Substitutions in a minibinder against a DUF4259 domain-containing protein from Pirellulaceae

Target sequence: MGSWGPRSFEDDIACDWLEDLLDSDPIAFFDHCLDLSGLDSLEMLACIGVVCTAEMIRGLLCGPRDGLPESAHRWLQQNDSLDVLVQSLVPSTVDGLRRVLSPDSEMYQQWDDAGPEFDAWHNNVESLLHELRLTVI

Starting binder sequence: SAEEREREAVRRLYERMEEARARLRAGDPSAEELVEEIEREYESLDSGFGLTYMYRLLLSERARRRAAQ

Predicted structure:
Amino acid sequence: MGSWGPRSFEDDIACDWLEDLLDSDPIAFFDHCLDLSGLDSLEMLACIGVVCTAEMIRGLLCGPRDGLPESAHRWLQQNDSLDVLVQSLVPSTVDGLRRVLSPDSEMYQQWDDAGPEFDAWHNNVESLLHELRLTVI
Amino acid sequence: SAEEREREAVRRLYERMEEARARLRAGDPSAEELVEEIEREYESLDSGFGLTYMYRLLLSERARRRAAQ
Repeated sequence: MGSWGPRSFEDDIACDWLEDLLDSDPIAFFDHCLDLSGLDSLEMLACIGVVCTAEMIRGLLCGPRDGLPESAHRWLQQNDSLDVLVQSLVPSTVDGLRRVLSPDSEMYQQWDDAGPEFDAWHNNVESLLHELRLTVI
Repeated sequence: SAEEREREAVRRLYERMEEARARLRAGDPSAEELVEEIEREYESLDSGFGLTYMYRLLLSERARRRAAQ
């Protein structure tokens, strides 16, 4: 419900996340979404926050992936100077994406239950993880 | 301007949401009253106000804390 594809922003809640980013201090907002302390397993809202944060951090470090909304492109252009600051968030982002890819996360379970789109979703998130790991070293 | 006042209202409520989340995560008993104040304020606003993700996340964290009690 509210999702029309396996890409990160093909979801109503992800679009709500982006609108909140536009009204926030970006570093504080990213920190907020990446702080998963005390969570035994990730519920959907937390998963969406991690994936969306990862997309924007990757966008700042490597350029946006295909399929980002126009407002995300504008935000990245307006905030391109944040690339140095967000580098320090990459380890937490990588850890969060690993948790999203865990079978006990709600996002994993929902896409696994959906069946035919699971591989597209998994490849979408795994490639984010892979690309961000390359920026650590 | 009306736009400036609206943006300031969004920033103020955002800051209160962040404070409430911090209290929830710290186990601070005052968190419940602050979340209830935020909920009353947010539910009185027009659907286009914003902060939809932050609000949903805050309510989800309150629910998790209540289930743990």

Every structure and every outcome described here is a computational prediction, not a measurement.

1. The first candidate, with binder substitutions Leu51Asn + Leu57Ala, comes out behind the starting design in the prediction. Leu51, in the loop before helix 3, hydrogen-bonds through its backbone to target Asp20. Asn51 loses that bond, as does the neighboring Thr52, so the loop appears less well anchored. Position 57 only grazes the target with either side chain. The starting design remains the incumbent.

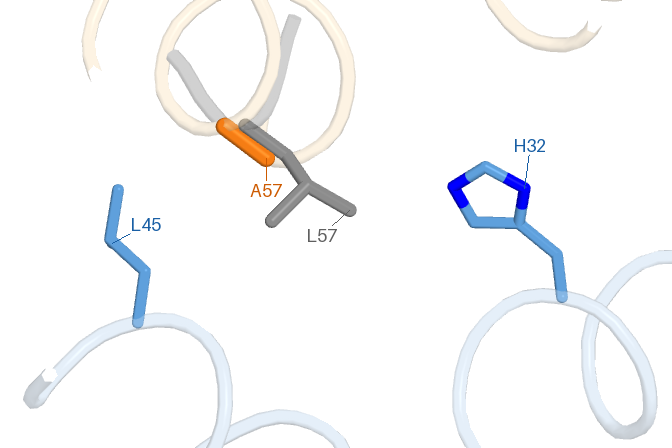
Leu57Ala beside target His32 and Leu45, with the old side chain in gray, the new one in orange and target residues in blue. Only one of the repeated predictions is pictured each time, with dashes for its possible hydrogen bonds; the description keeps to bonds found in a majority of the models.

2. Leu51Glu + Ser60Glu is predicted to diminish binding. Position 51 again gives up its backbone bond to target Asp20. On helix 3, Ser60 had hydrogen-bonded to target Glu43, whereas Glu60 packs against target Leu45 and brings a negative charge close to Glu43. Both new carboxylates seem ill suited to such acidic surroundings.

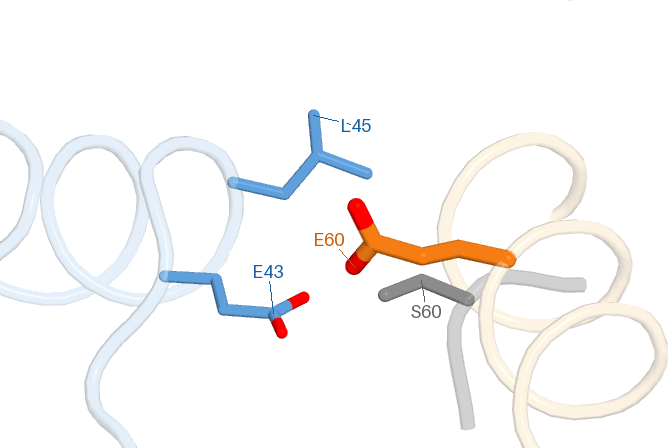
Ser60Glu with target Glu43 and Leu45.

3. Glu18Ser + Tyr53Glu falls far behind in the prediction, and no reliable bound arrangement emerges. Glu18, on helix 1, had only brushed the target. Tyr53, on helix 3, had nestled among target Ile13, Asp16, Trp17, Phe29 and Leu45, hydrogen-bonding to Asp20 and the Leu45 backbone. A carboxylate in this largely hydrophobic pocket is the likelier source of trouble.

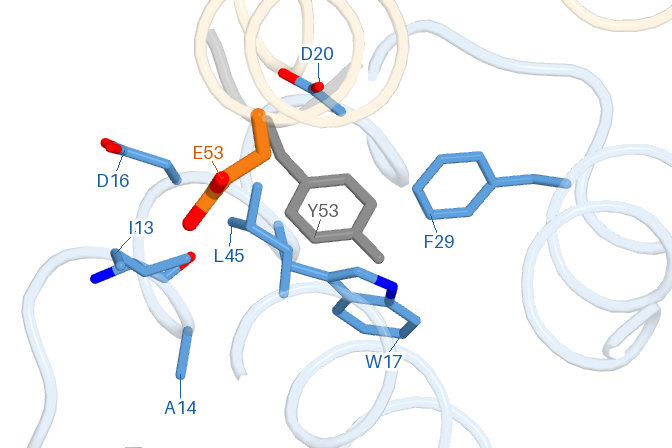
Tyr53Glu laid onto the earlier design's pose, with target Ile13, Trp17, Asp20, Phe29 and Leu45.

4. With Thr52His + Arg64Lys, the binder is predicted to bind more weakly. At the start of helix 3, His52 preserves the threonine's packing on target Asp16 and its backbone bond to Asp20. Farther along, Lys64 trades the arginine's packing on target Leu39 for a salt bridge with Glu43. These contacts offer no clear reason for the decline.

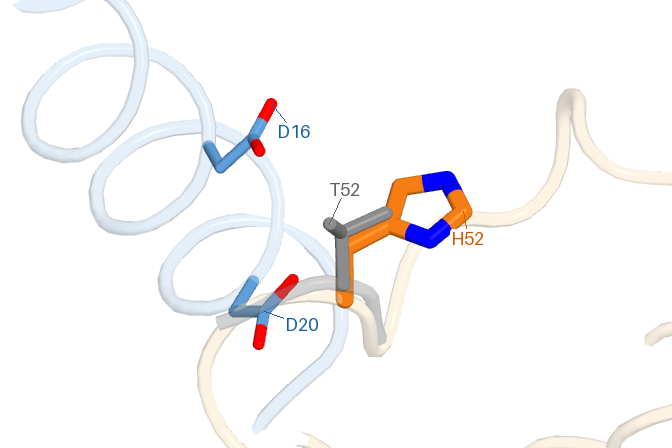
Thr52His with target Asp16 and Asp20.

5. Arg25Leu + Tyr53Glu is predicted to diminish binding sharply, leaving the binder without a dependable placement. Leucine cannot reproduce the salt bridge to target Asp35 or the hydrogen bond to Ser37 that Arg25 makes from helix 1. Still, Tyr53Glu has now fared this way with two different partners, which points toward the lost aromatic ring or the added charge.

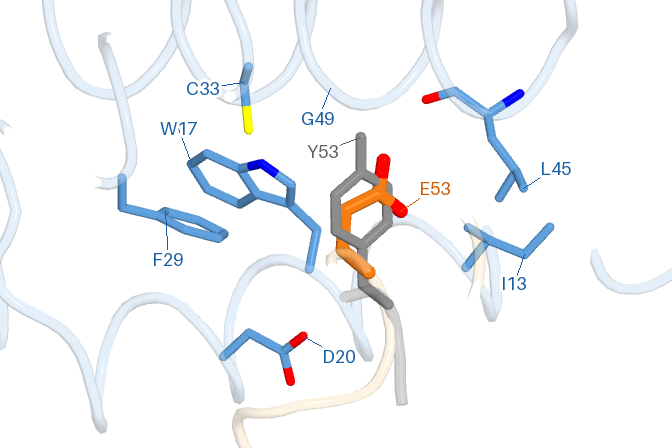
Tyr53Glu superimposed on the earlier design's pose, among target Ile13, Trp17, Phe29, Leu45 and Gly49.

6. The prediction puts Thr52His + Arg56Tyr behind the incumbent. His52 again keeps the threonine's contacts, while Tyr56, on helix 3, retains the arginine's packing on target Leu45 and adds a hydrogen bond to Asp16. The contacts do not explain the result. Histidine at 52 is common to two setbacks, although it has not been tested alone.

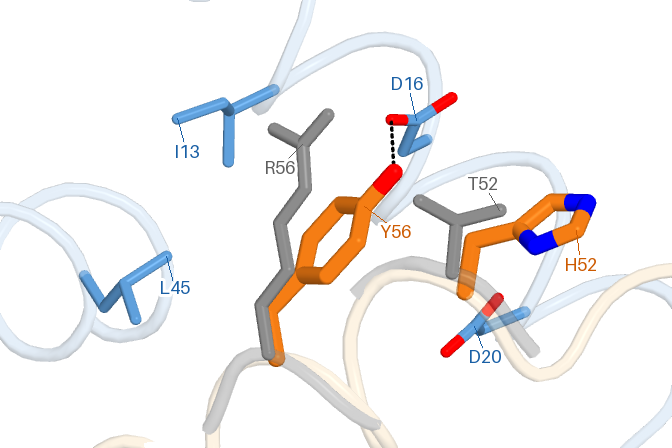
Arg56Tyr + Thr52His with target Ile13, Asp16, Asp20 and Leu45.

7. Arg11Gln + Tyr14Leu is predicted to boost binding. Both positions lie on helix 1. Arg11 had no stable contact, and Gln11 only skims target Asp25 and Ala28. Tyr14 had rested on target Ser24 and Phe29, whereas Leu14 meets His32, against which binder Glu18 now also packs. The smaller side chain may let the helix settle more comfortably, though the credit cannot be divided. This candidate becomes the incumbent.

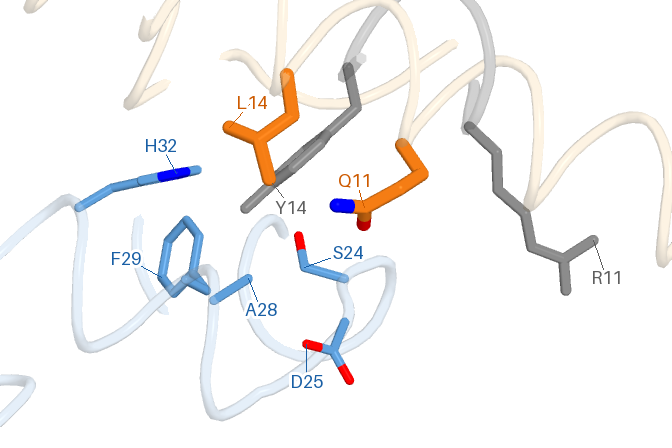
Tyr14Leu + Arg11Gln with target Ser24, Asp25, Ala28, Phe29 and His32.

8. Ser60Tyr + Arg64Trp comes out far behind in the prediction. In the incumbent, Ser60 hydrogen-bonds to target Glu43, and Arg64 to both the backbone and side chain of target Ser41. The aromatic replacements lose all these bonds and merely pack, Tyr60 on target Leu45 and Trp64 on Glu43. This polar target loop appears to prefer hydrogen-bond partners to bulky rings.

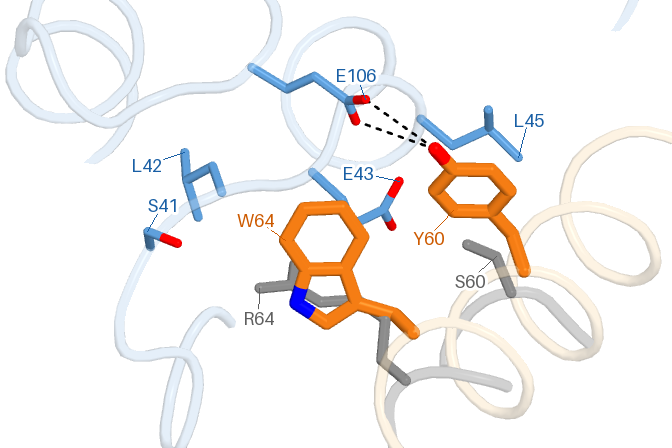
Arg64Trp + Ser60Tyr with target Ser41, Glu43 and Leu45.

9. The candidate carrying Arg25Ser + Tyr53Phe is predicted to bind much more weakly. Ser25 makes no lasting contact, forfeiting the salt bridge to target Asp35, hydrogen bonds to the Asp35 and Ser37 backbones, and packing on Leu39. Phe53 still occupies the pocket but, lacking a hydroxyl, no longer bonds to the backbone of target Leu45 and Gly49. Either loss could account for the drop.

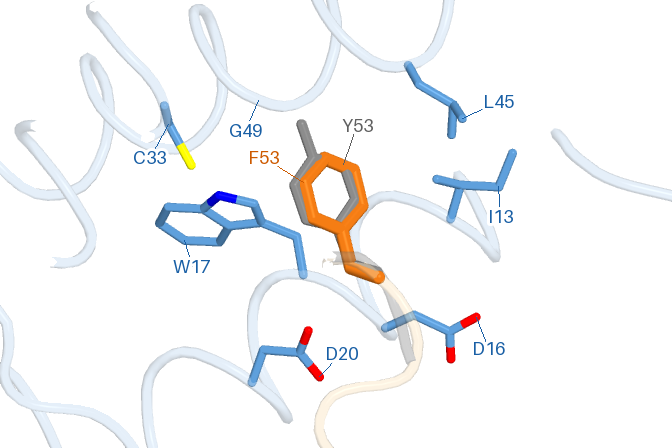
Tyr53Phe with target Ile13, Asp16, Trp17, Leu45 and Gly49.

10. Arg21Ser + Leu51Ala comes out ahead in the prediction. On helix 1, Ser21 gives up the arginine's hydrogen bond to the backbone of target His32. Ala51 keeps the backbone bond to target Asp20, which evidently needs no large side chain. Meanwhile binder Leu14 moves from target His32 onto Asp20 and Asp23, and Gln11 packs on Asp23. Trimming the two side chains may allow a better seating of helix 1. Both substitutions are carried forward.

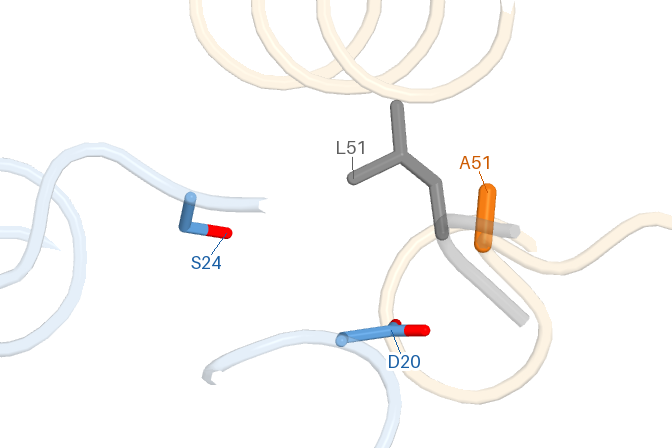
Leu51Ala with target Asp20 and Ser24.

11. Glu18Gln + Ala51Leu is predicted to diminish binding. Gln18 packs on target His32, which the glutamate had only grazed, and the restored Leu51 keeps the backbone bond to Asp20. However, the contacts of binder Gln11 and Leu14 with target Asp23 disappear, along with that of Leu14 with Asp20. This reversal suggests that alanine suits position 51, although Gln18 may share responsibility.

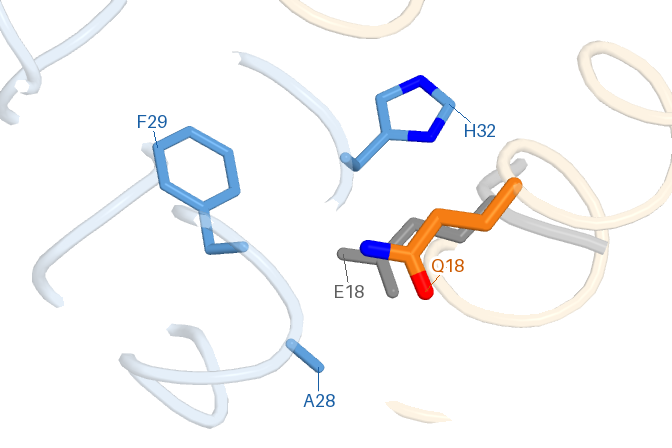
Glu18Gln with target Ala28, Phe29 and His32.

12. Much weaker binding is predicted for Tyr53Met + Met54Trp. Met53 fills the pocket but loses the hydrogen bond to the backbone of target Leu45. Next to it, Trp54 keeps the methionine's packing on target Phe29 and His32, extends to Ala28 and bonds to Ser24. Elsewhere, binder Val10 leaves target Asp23 and Leu14 leaves Asp20, so the large indole may be nudging helix 1 aside. New contacts need not mean a better fit.

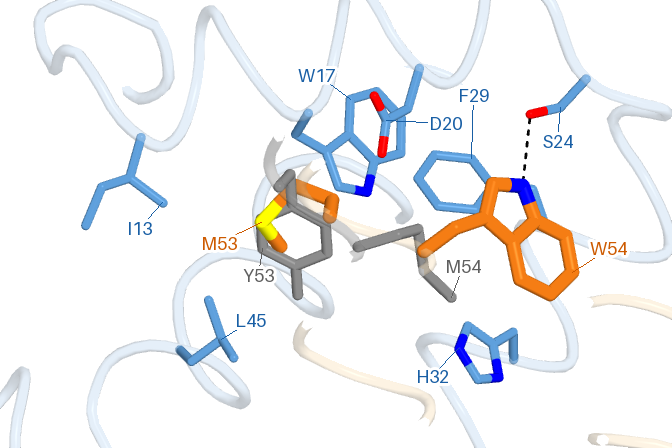
Tyr53Met + Met54Trp with target Ile13, Trp17, Asp20, Ser24, Phe29, His32 and Leu45.

13. Tyr53Arg + Leu57Met lands far behind the incumbent in the prediction, with no trustworthy model of the complex. Leu57 had packed on target Leu36, and methionine is a mild replacement. The arginine is more suspect: despite the aspartates at its rim, the pocket formed by target Ile13, Trp17 and Leu45 seems no more hospitable to positive charge than to negative.

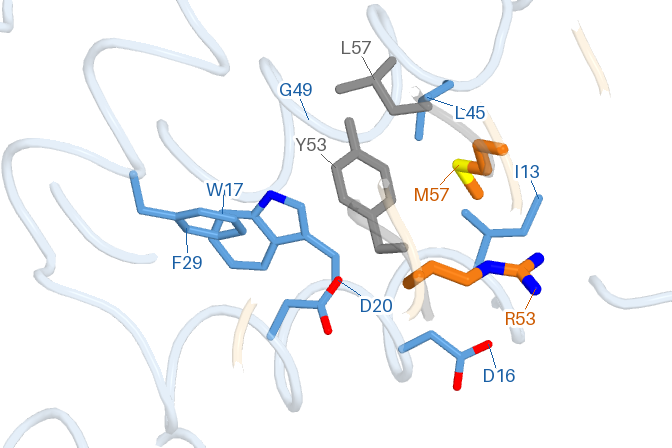
Tyr53Arg + Leu57Met with target Ile13, Asp16, Trp17, Asp20, Phe29 and Leu45.

14. Tyr53Leu + Ser60Arg is predicted to diminish binding greatly, and the binder's position becomes uncertain. Leucine is hydrophobic but lacks the tyrosine's reach, flat ring and hydroxyl. Arg60 could in principle pair with target Glu43, the serine's former hydrogen-bond partner, but no such contact can be established here.

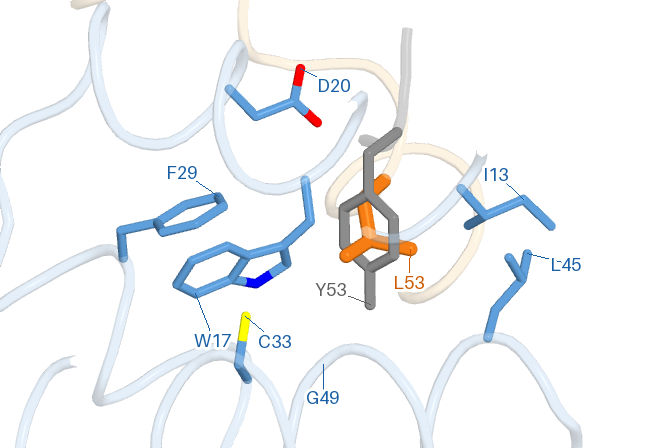
Tyr53Leu with target Ile13, Trp17, Phe29, Leu45 and Gly49.

15. With Leu14Trp + Arg25Asp, predicted binding is far weaker. Trp14 keeps contact with target Asp20 but shifts from Asp23 toward Ser24 and Phe29, much as the original tyrosine lay, and binder Val10 and Gln11 also lose Asp23. Asp25 in the binder abandons the salt bridge with target Asp35, which it would be expected to repel. Helix 1 thus appears loosened at both ends of its contact.

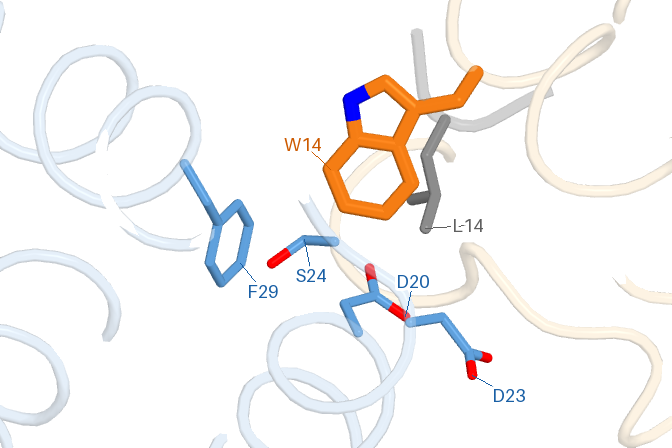
Leu14Trp with target Asp20, Asp23, Ser24 and Phe29.

16. The binder bearing Arg7Lys + Glu19Arg is predicted to bind more tightly. Early in helix 1, Arg7 had only brushed target Asp23, whereas Lys7 hydrogen-bonds to the backbone of Leu22. Position 19 has no persistent contact before or after, but its charge reversal may help at a distance against this acidic target. The two effects cannot be separated, and the pair passes into the new incumbent.

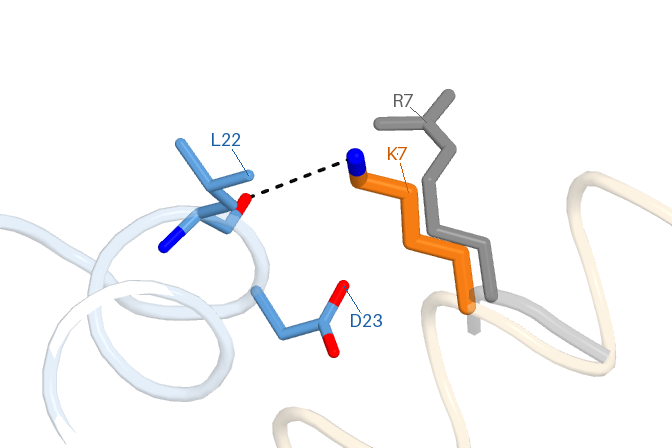
Arg7Lys with target Leu22 and Asp23.

17. Gln11Asn + Glu18Leu leaves predicted binding about level. Asn11 turns a glancing contact into a hydrogen bond with the backbone of target Asp23, and Leu18 packs on target Phe29 and His32 just as the glutamate now does. Position 18 may therefore contribute more through packing than through charge. The incumbent is retained.

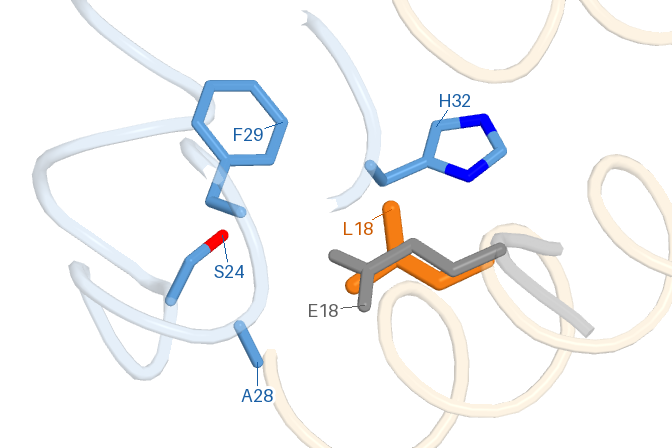
Glu18Leu with target Ser24, Ala28, Phe29 and His32.

18. Glu18Ile + Met54Leu comes out behind in the prediction. Ile18 maintains the packing on target Phe29 and His32. Leu54 keeps Phe29 and the backbone bond to target Asp20 but no longer reaches His32, and binder Lys7, Ser21 and Arg25 each lose a hydrogen bond. Methionine's longer, flexible chain may fit better, though the branched Ile18 could also be disturbing helix 1.

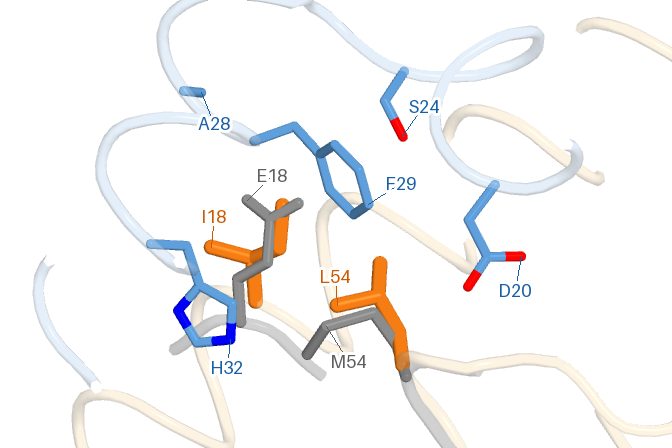
Met54Leu + Glu18Ile with target Asp20, Ala28, Phe29 and His32.

19. Arg25Lys + Tyr53Leu is predicted to bind far more weakly, and no convincing complex forms. Lysine conserves the charge but not the guanidinium group of Arg25, which had bonded to the backbone of target His32 and Asp35. Leu53 accompanies this result for a second time, suggesting that hydrophobicity alone cannot replace the tyrosine.

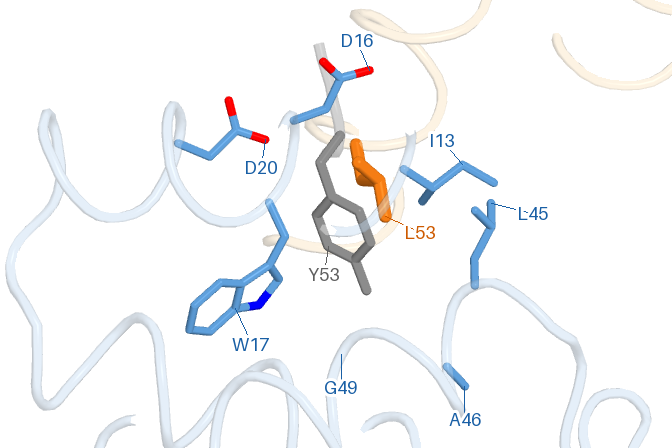
Tyr53Leu with target Ile13, Asp16, Trp17, Asp20, Leu45 and Gly49.

The best design overall is candidate 16, which carries Arg7Lys + Arg11Gln + Tyr14Leu + Glu19Arg + Arg21Ser + Leu51Ala. It comes out far ahead of the starting design in the prediction, and its interface is modelled with confidence.

Final binder sequence: SAEEREKEAVQRLLERMERASARLRAGDPSAEELVEEIEREYESLDSGFGATYMYRLLLSERARRRAAQ

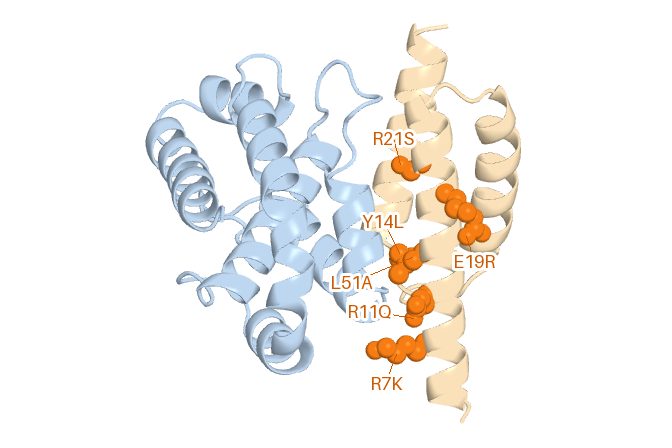
The whole final complex, with the target in pale blue, the binder in pale orange and the side chains that differ from the start as orange spheres.

Above all, the predictions favor tyrosine at binder position 53, packed among target Ile13, Trp17, Phe29 and Leu45 and hydrogen-bonded to the Leu45 backbone. Every candidate that replaced it fell far behind, although each carried a second substitution. Around it, they favor a backbone at positions 51 to 54 that bonds to target Asp20, with alanine at 51, threonine at 52 and methionine at 54 against target Phe29 and His32.

On helix 1, the predictions favor lysine at 7, a moderately sized leucine at 14, a small serine at 21 and arginine at 25 reaching toward target Asp35. Arginine at 19 may add useful charge, while 11 and 18 appear to allow some variation. On helix 3, they favor Arg56 beside target Asp16, and the hydrogen-bond donors Ser60 and Arg64 at target Glu43 and Ser41. They weigh against charged or aliphatic residues at 53, new acidic residues at 25, 51 or 60, and bulky rings at 14, 54, 60 or 64.